# Predicted effects of mutations in a nanobody against acylphosphatase

The target was acylphosphatase.

Target sequence: MNTYKLIVTGRVQKVGYRRFVIEMAETLGYRGYVKNTTDGNVEVVINASYEEDLEFFISKLYDGSMFSHVEDVTCQKIDSCIFRSFEKRS

Starting nanobody, numbered sequentially along the chain: ELQLVESGGGLVQAGGSLTVSCAASGRSISNDFLGWSRQAPGKERELVAGITVLGRTYYADSVKGRFTISRDNAKNTLYLQMNSLKPEDTAMYYCAAFVKRPITTTIYYYPRYWGQGTQVTVSG

Predicted structure:
């Protein structure tokens, strides 16, 4: 089980995007967290066995909330941290 | 230049089945993550099914067990078999290719594009 950091760039703060991510992650059965970054993006840290297992999740990040607009998503493997739930962090 | 053209939509009764297709031209889609999105009037676009390069499939909960995504790389074509259709499945259906761009240890993901869509209408 690995840990991946996703950075979601675009109009993604103050538009209900973190709630969208939480609901999607819970529905799809992923664990990790979502938070706003100070530079105006959204960070998603998520557990998966391989990066390929996140392709559908990442693609759905582009669906977004009503007023959001995703420009791109980056994925980077980071040091392992195993989560028991999916949570919102500030 | 890659172009995607959807077809096979139509009117179907609730409980019925329908297959929509996406013909790709300009280059091979064999190395892309591919998906089907749908958009109903007044609703946001929703990715409902995806298939990886290696053939692993993923579904949104709303369609899981009823829809089947598949690809035929020899025909450069993506399919969505829709069974047990409900009025809630009424939407314009779009295929999409998602492009990955590795730069050092970071992978950049972009939706490359989608076609003009094919309308599926479920009555009853």
């Amino acid at each position: 089980m690995n840990t991946y950091k996703l950075i979601v760039t675009g109009r993604v703060q103050k538009v209900g995007y973190r709630r969208f991510v939480i609901e999607m992650a819970e529905t799809l059965g992923y664990r990790g967290y979502v938070k706003n970054t100070t530079d105006g993006n959204v960070e998603v840290v998520i557990n998966a066995s391989y990066e390929e297992d996140l392709e559908f999740f990442i693609s759905k990040l582009y669906d977004g909330s009503m007023f959001s607009h995703v420009e791109d998503v980056t994925c980077q493997k980071i040091d392992s941290c195993i989560f028991r739930s999916f949570e919102k962090r500030s | 230049e890659l172009q995607l053209v959807e077809s096979g939509g139509g009117l179907v009764q609730a409980g019925g089945s329908l297959t929509v297709s996406c013909a790709a031209s300009g280059r091979s889609i064999s190395n892309d993550f591919l998906g089907w999105s749908r958009q109903a009037p007044g609703k946001e676009r929703e990715l409902v099914a995806g298939i990886t390069v290696l053939g692993r499939t993923y579904y949104a909960d709303s369609v899981k067990g009823r829809f089947t995504i598949s690809r035929d790389n020899a025909k450069n074509t993506l399919y969505l078999q829709m069974n047990s259709l409900k009025p809630e499945d009424t939407a314009m259906y779009y295929c999409a290719a998602f492009v990955k761009r590795p730069i050092t240890t970071t992978i950049y993901y972009y939706p490359r594009y989608w076609g003009q869509g094919t309308q599926v209408t479920v009555s009853g």

No experimental measurements underlie these structures and binding outcomes; all are predictions.

## 1. Y58V

Under Y58V, predicted affinity moved downward from that of the starting design, which remained the reference. In CDR2, binder Tyr58 had hydrogen-bonded to target Asp53 and packed against target Phe56. The variant could not be placed reliably on the target, but valine was probably too short to replace the ring against Phe56.

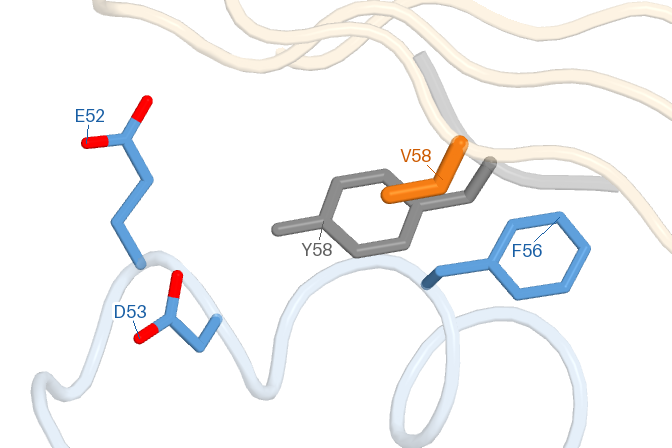
Y58V near target Glu52, Asp53 and Phe56, with the old side chain gray, the new one orange and target residues blue. Only one of the repeated predictions is pictured each time, with dashes for its possible hydrogen bonds; some don't hold up in repeat predictions, and the text doesn't count them.

## 2. F33S, T52S and Y58L

Predicted affinity for F33S, T52S and Y58L together was severely compromised. In the reference, Phe33 of CDR1 lay against Glu55, Phe56 and Ser59 of the target helix, and binder Thr52 hydrogen-bonded to target Glu52. No dependable binding geometry emerged. Removing the aromatic rings at binder positions 33 and 58 plausibly uncovered target Phe56, although the mutations' effects could not be separated.

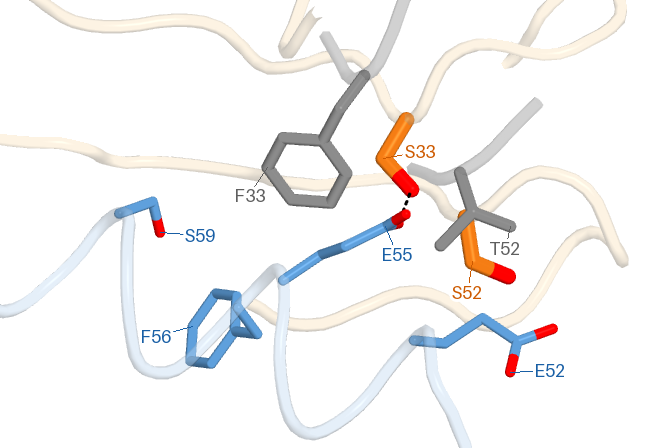
F33S and T52S near target Glu52, Glu55, Phe56 and Ser59.

## 3. F33P

In the modelled complex, F33P was a strongly affinity-reducing change. The variant's placement was uncertain. Proline probably could not cover target Glu55, Phe56 and Ser59 as the phenyl ring had, and it may also have distorted the CDR1 backbone.

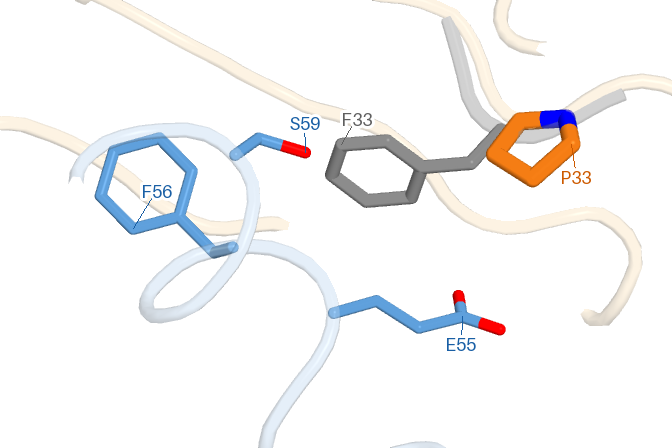
F33P, laid onto the reference pose, near target Glu55, Phe56 and Ser59.

## 4. G50N

Under G50N, predicted affinity fell sharply. Binder Gly50, in CDR2, had only grazed target Phe56, and the variant gave no trustworthy pose. Because glycine lacks a side chain, a likely explanation was that this position left too little room for asparagine.

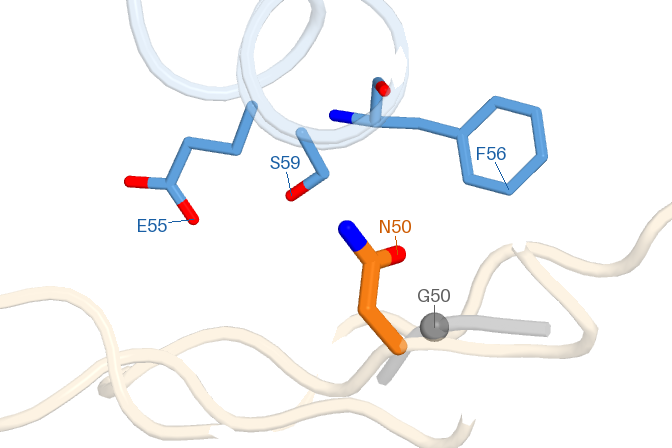
G50N near target Glu55, Phe56 and Ser59.

## 5. F98L

Predicted affinity for F98L was improved, and the variant became the reference. In CDR3, Phe98 had rested on target Ser59, whereas Leu98 packed against target Glu55 and Ile58. The smaller aliphatic side chain may have fitted better against the nonpolar part of the helix around Ile58.

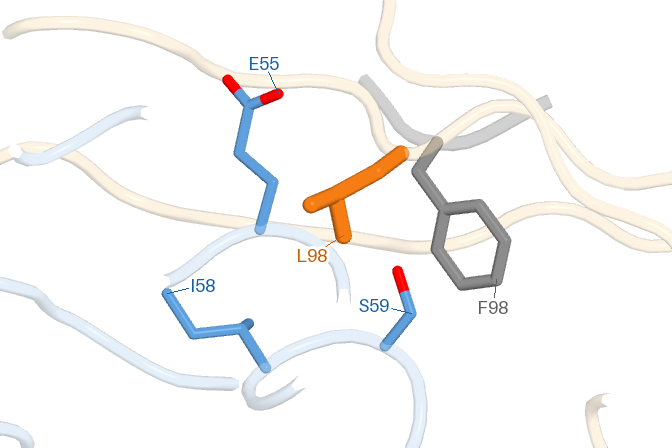
F98L near target Glu55, Ile58 and Ser59.

## 6. Y58W

Y58W was predicted to be an affinity-reducing change and was not kept. Binder Trp58 still packed against target Phe56, but the framework lost the packing of Glu44 on target Met66 and the backbone hydrogen bond from Leu47 to target Lys60. The larger ring may have shifted the binder enough to loosen these distant contacts.

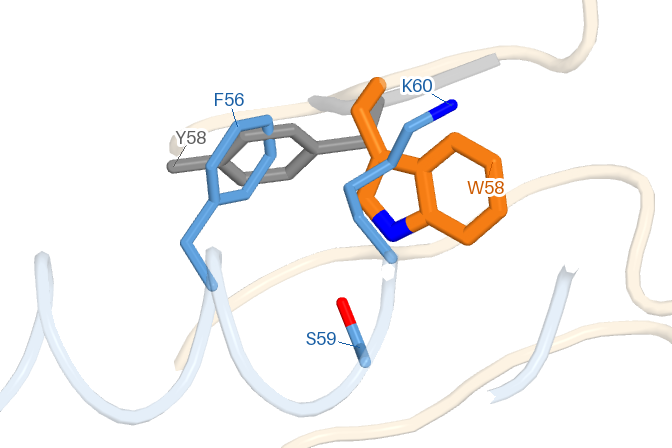
Y58W near target Phe56, Ser59 and Lys60, with the old binder laid onto the new pose.

## 7. T52G

Under T52G, computed affinity rose sharply, and this variant became the reference. Binder Thr52 had by then made only marginal contact with target Glu52 and Glu55, and Gly52 merely brushed Glu52. The gains lay nearby: the backbones of binder Val53 and Leu54 formed hydrogen bonds to target Glu52, and binder Phe33 packed against it.

Removing the threonine side chain probably let the CDR2 backbone close around this carboxylate. That apparently outweighed the loss of the binder's Arg56 salt bridge, Thr105 hydrogen bond and Ile107 packing, made with target Asp53, Gln76 and Glu51, respectively.

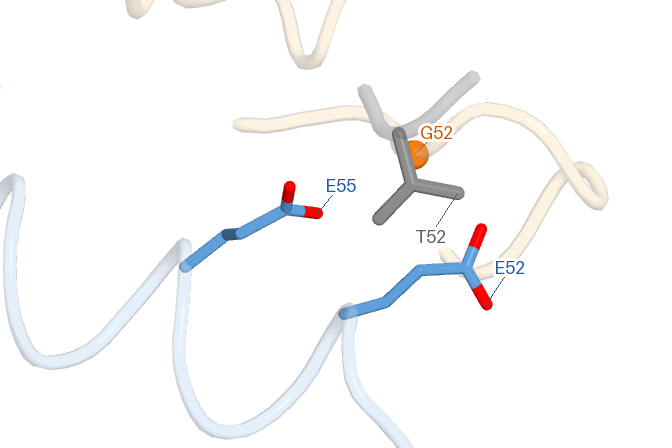
T52G near target Glu52 and Glu55.

## 8. V53A, Y109K and Y110H

Predicted affinity for V53A, Y109K and Y110H together was essentially unaltered, and the reference stood. Binder Ala53 kept the backbone hydrogen bond to target Glu52. In CDR3, Tyr109 had packed against target Ile58 and Cys75 and made backbone hydrogen bonds to target Tyr62 and Val73. Binder Lys109 instead formed a salt bridge with target Asp72, while neighbouring His110 took over those hydrogen bonds and the Ile58 contact. This handover may have compensated for the missing tyrosine.

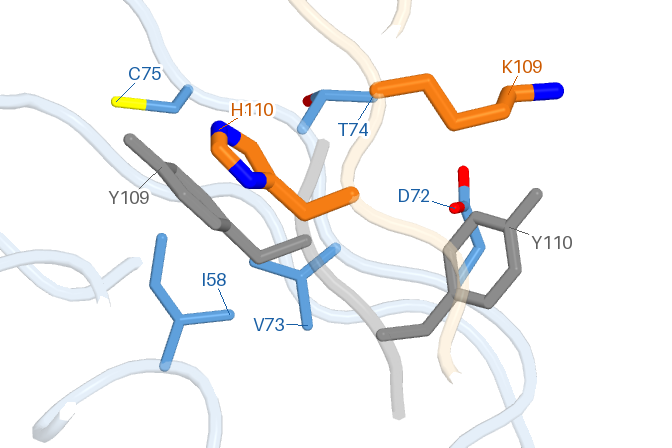
Y109K and Y110H near target Ile58, Asp72, Val73, Thr74 and Cys75, with the old binder laid onto the new pose.

## 9. Y58F

In the modelled complex, Y58F was an affinity-neutral change and was not carried forward. Binder Phe58 lost the hydrogen bonding to target Asp53 but still packed against Glu52, Asp53 and Phe56 on the helix. Binder Arg56 traded its bonds with target Tyr50 and Glu52 for a salt bridge to Asp53. Together with the valine and tryptophan results, this suggested that a six-membered aromatic ring mattered more than the hydroxyl.

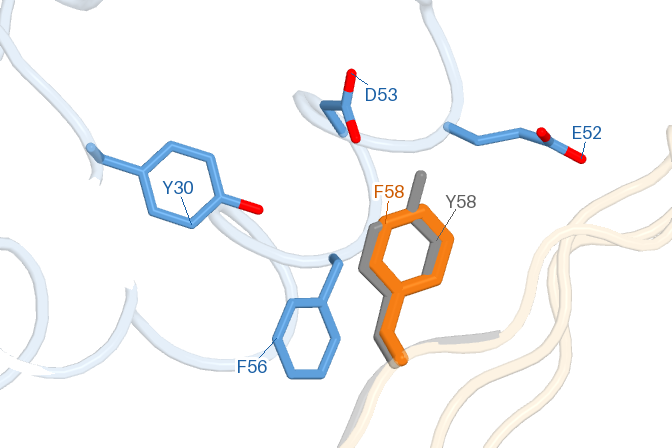
Y58F near target Tyr30, Glu52, Asp53 and Phe56.

## 10. F33Y

Under F33Y, predicted affinity dropped steeply. Binder Tyr33 kept the packing on target Glu55 and Phe56 but not on Glu52, and binder Arg56 changed partners as in trial 9. These modest shifts did not explain so large a loss. One possibility was that the added hydroxyl was poorly accommodated in a close-fitting site.

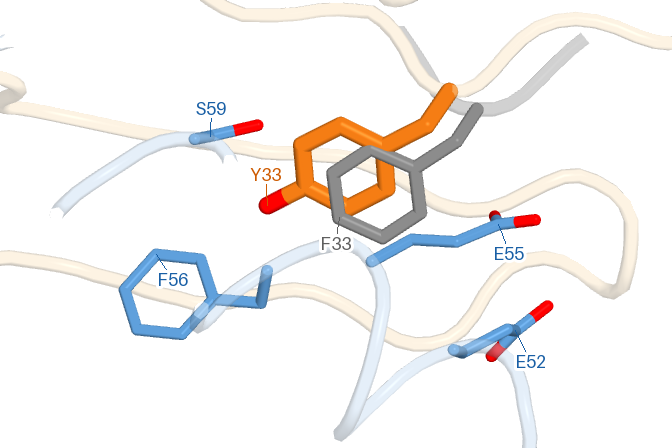
F33Y near target Glu52, Glu55, Phe56 and Ser59.

## 11. R112M

Computed affinity for R112M was about the same, and arginine was retained. Neither residue at this CDR3 position held a persistent contact with the target, which probably explained why the charge mattered little in this reference.

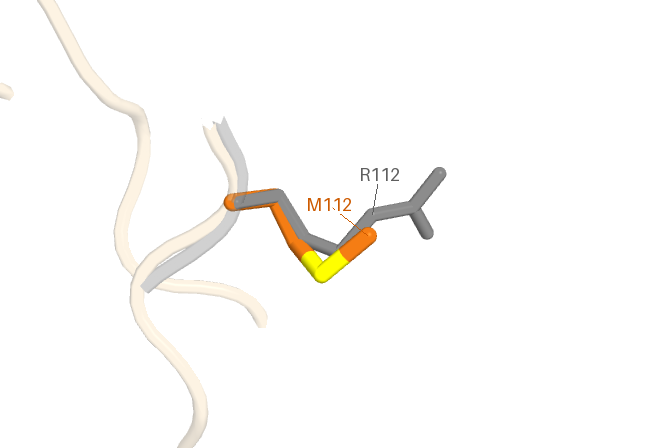
R112M, with no target residue close enough to be drawn.

## 12. L98Q, Y108H and Y109L

The combination of L98Q, Y108H and Y109L was predicted to be strongly affinity-reducing. Binder Leu98 had packed against target Glu55, binder Tyr108 against target Thr74, and binder Tyr109 against target Ile58 and Cys75. The variant had no reliable pose. A polar residue at position 98 and smaller side chains further along CDR3 may have disrupted this packing, but no single mutation could be blamed.

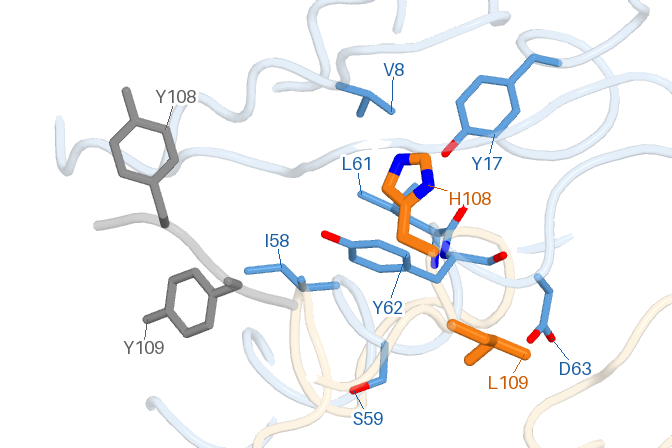
Y109L and Y108H, laid onto the reference pose, with target residues including Ile58, Ser59, Leu61 and Tyr62.

## 13. L54G, Y109K and P111T

Under L54G, Y109K and P111T, predicted affinity moved upward, and all three entered the reference. Binder Gly54 kept the backbone hydrogen bond to target Glu52. Binder Lys109 formed a salt bridge with target Asp72, and binder Tyr110 assumed the former contacts of Tyr109 with target Ile58, Tyr62, Val73 and Cys75. Binder Thr111 only skirted target Tyr62, where proline had packed.

Framework Ser37 and Arg45 gained contacts with target Asp63, while losses included the packing of binder Phe33 on target Glu52. Removing proline may have helped CDR3 settle into its shifted arrangement, but the trial did not isolate any one mutation.

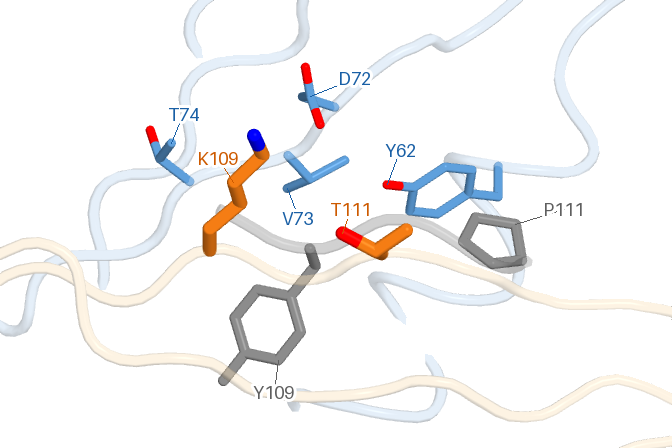
Y109K and P111T near target Tyr62, Asp72, Val73 and Thr74, with the old binder laid onto the new pose.

## 14. F33W, R56F and T111L

Predicted affinity for F33W, R56F and T111L together was compromised, and none was kept. Binder Phe56 packed against target Glu52 and Phe56 but could not replace the arginine's salt bridge to target Asp53. Binder Trp33 still lay on the helix, and binder Leu111 remained peripheral. Framework contacts with target Asp63 and a hydrogen bond to target Met66 were lost. Removing a positive charge beside the acidic helix may have contributed, as may the bulkier ring at position 33.

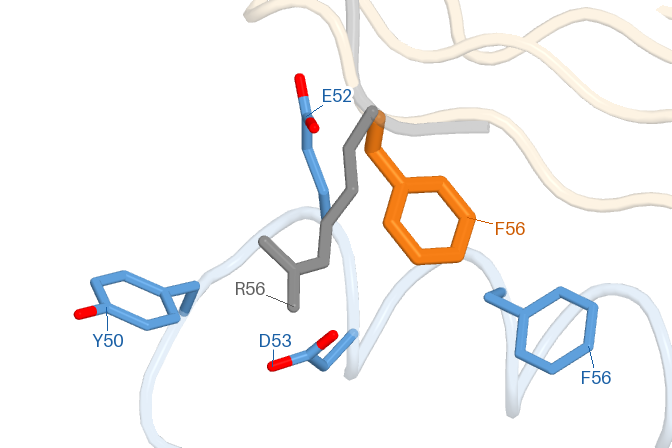
R56F near target Tyr50, Glu52, Asp53 and Phe56.

## 15. Y110F

In the modelled complex, Y110F was an affinity-neutral change, leaving the reference in place. Like the tyrosine, binder Phe110 packed against target Glu55, Ile58 and Cys75 and made backbone hydrogen bonds to target Tyr62 and Val73. The ring and main chain therefore appeared sufficient.

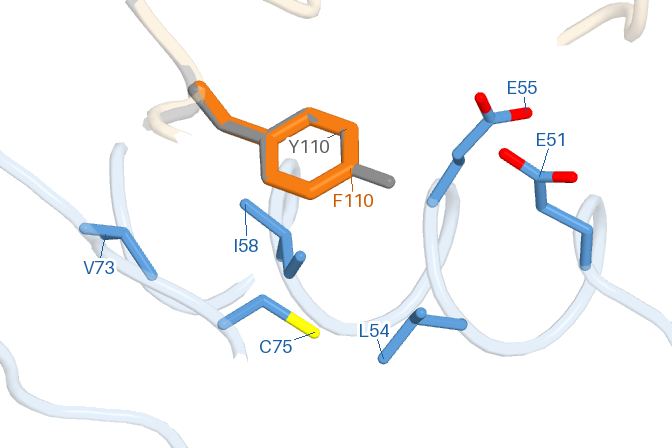
Y110F with target residues including Glu55, Ile58, Val73 and Cys75.

## 16. G54L

Under G54L, predicted affinity did not move appreciably, and glycine was retained. The restored binder Leu54 added packing against target Glu52 and preserved the backbone hydrogen bond. This reversal suggested that the gain in trial 13 came from Y109K, P111T or both.

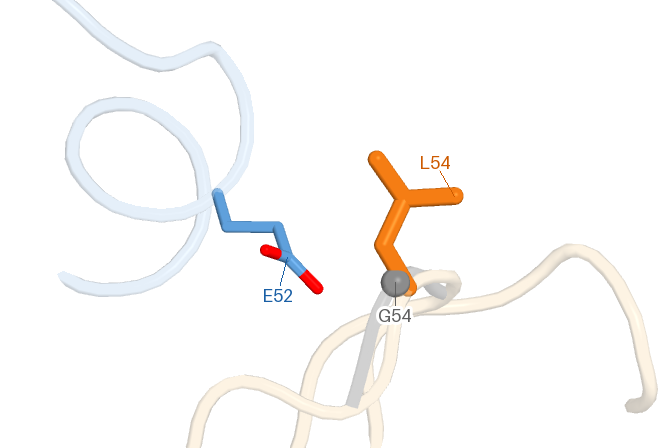
G54L near target Glu52.

## 17. L98I, T106L and T111S

Computed affinity for L98I, T106L and T111S together was essentially unaltered, and the reference stood. Binder Ile98 kept contact with target Tyr62 but exchanged Glu55 and Ile58 for Ser59 on the helix. Binder positions 106 and 111 stayed at the fringe of the interface, and binder Tyr110 gained a hydrogen bond to target Glu51. A conservative aliphatic swap and changes at lightly engaged positions seemed to be tolerated together.

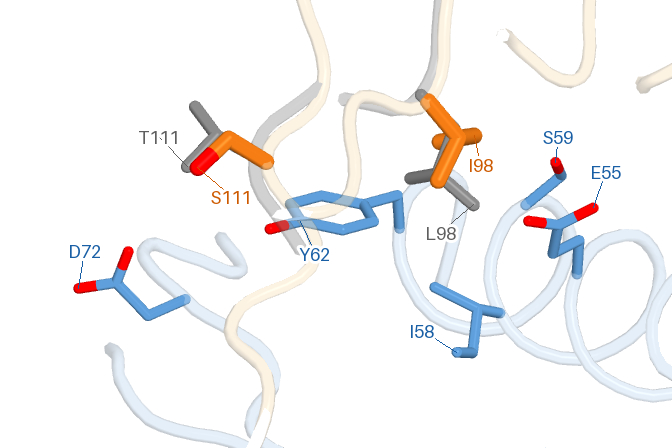
L98I and T111S near target Glu55, Ile58, Ser59, Tyr62 and Asp72.

## Final design

The best design was the variant from trial 13, carrying T52G, L54G, F98L, Y109K and P111T. Its predicted binding was far better than that of the start, and its interface was modelled with confidence.

Final sequence: ELQLVESGGGLVQAGGSLTVSCAASGRSISNDFLGWSRQAPGKERELVAGIGVGGRTYYADSVKGRFTISRDNAKNTLYLQMNSLKPEDTAMYYCAALVKRPITTTIYKYTRYWGQGTQVTVSG

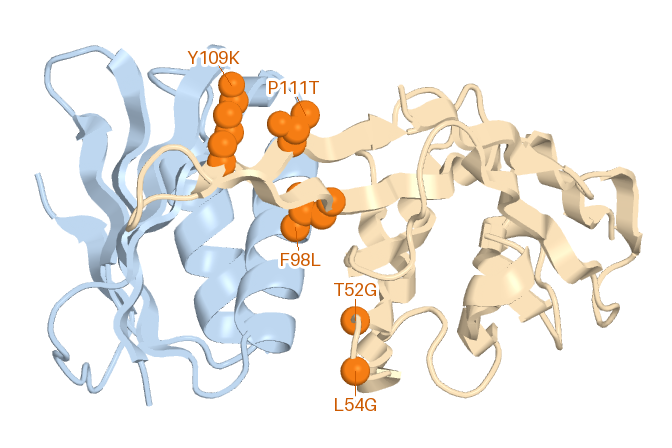
The final complex, with the target pale blue, the binder pale orange and side chains that differ from the start shown as orange spheres.

## What the predictions favored

Around target Phe56, the predictions favored phenylalanine at binder position 33, tyrosine or phenylalanine at 58, and glycine at 50. At the acidic end of the same helix, they favored binder Gly52, with the CDR2 backbone hydrogen-bonding to target Glu52 and binder Arg56 pairing with target Asp53.

In CDR3, the preferred arrangement had an aliphatic residue at 98 and an aromatic ring at 110, the latter covering target Ile58 and Cys75. The loop's backbone paired with the target strand at Val73 and Cys75. Binder Lys109, facing target Asp72, was favored in combination with threonine at 111. Binder positions 53, 54 and 106 tolerated the substitutions tried.

The predictions argued against proline or tyrosine at binder position 33, asparagine at 50, and valine or tryptophan at 58. Replacing binder Arg56 with phenylalanine or placing glutamine at 98 also accompanied predicted losses, although each was tested only alongside other mutations.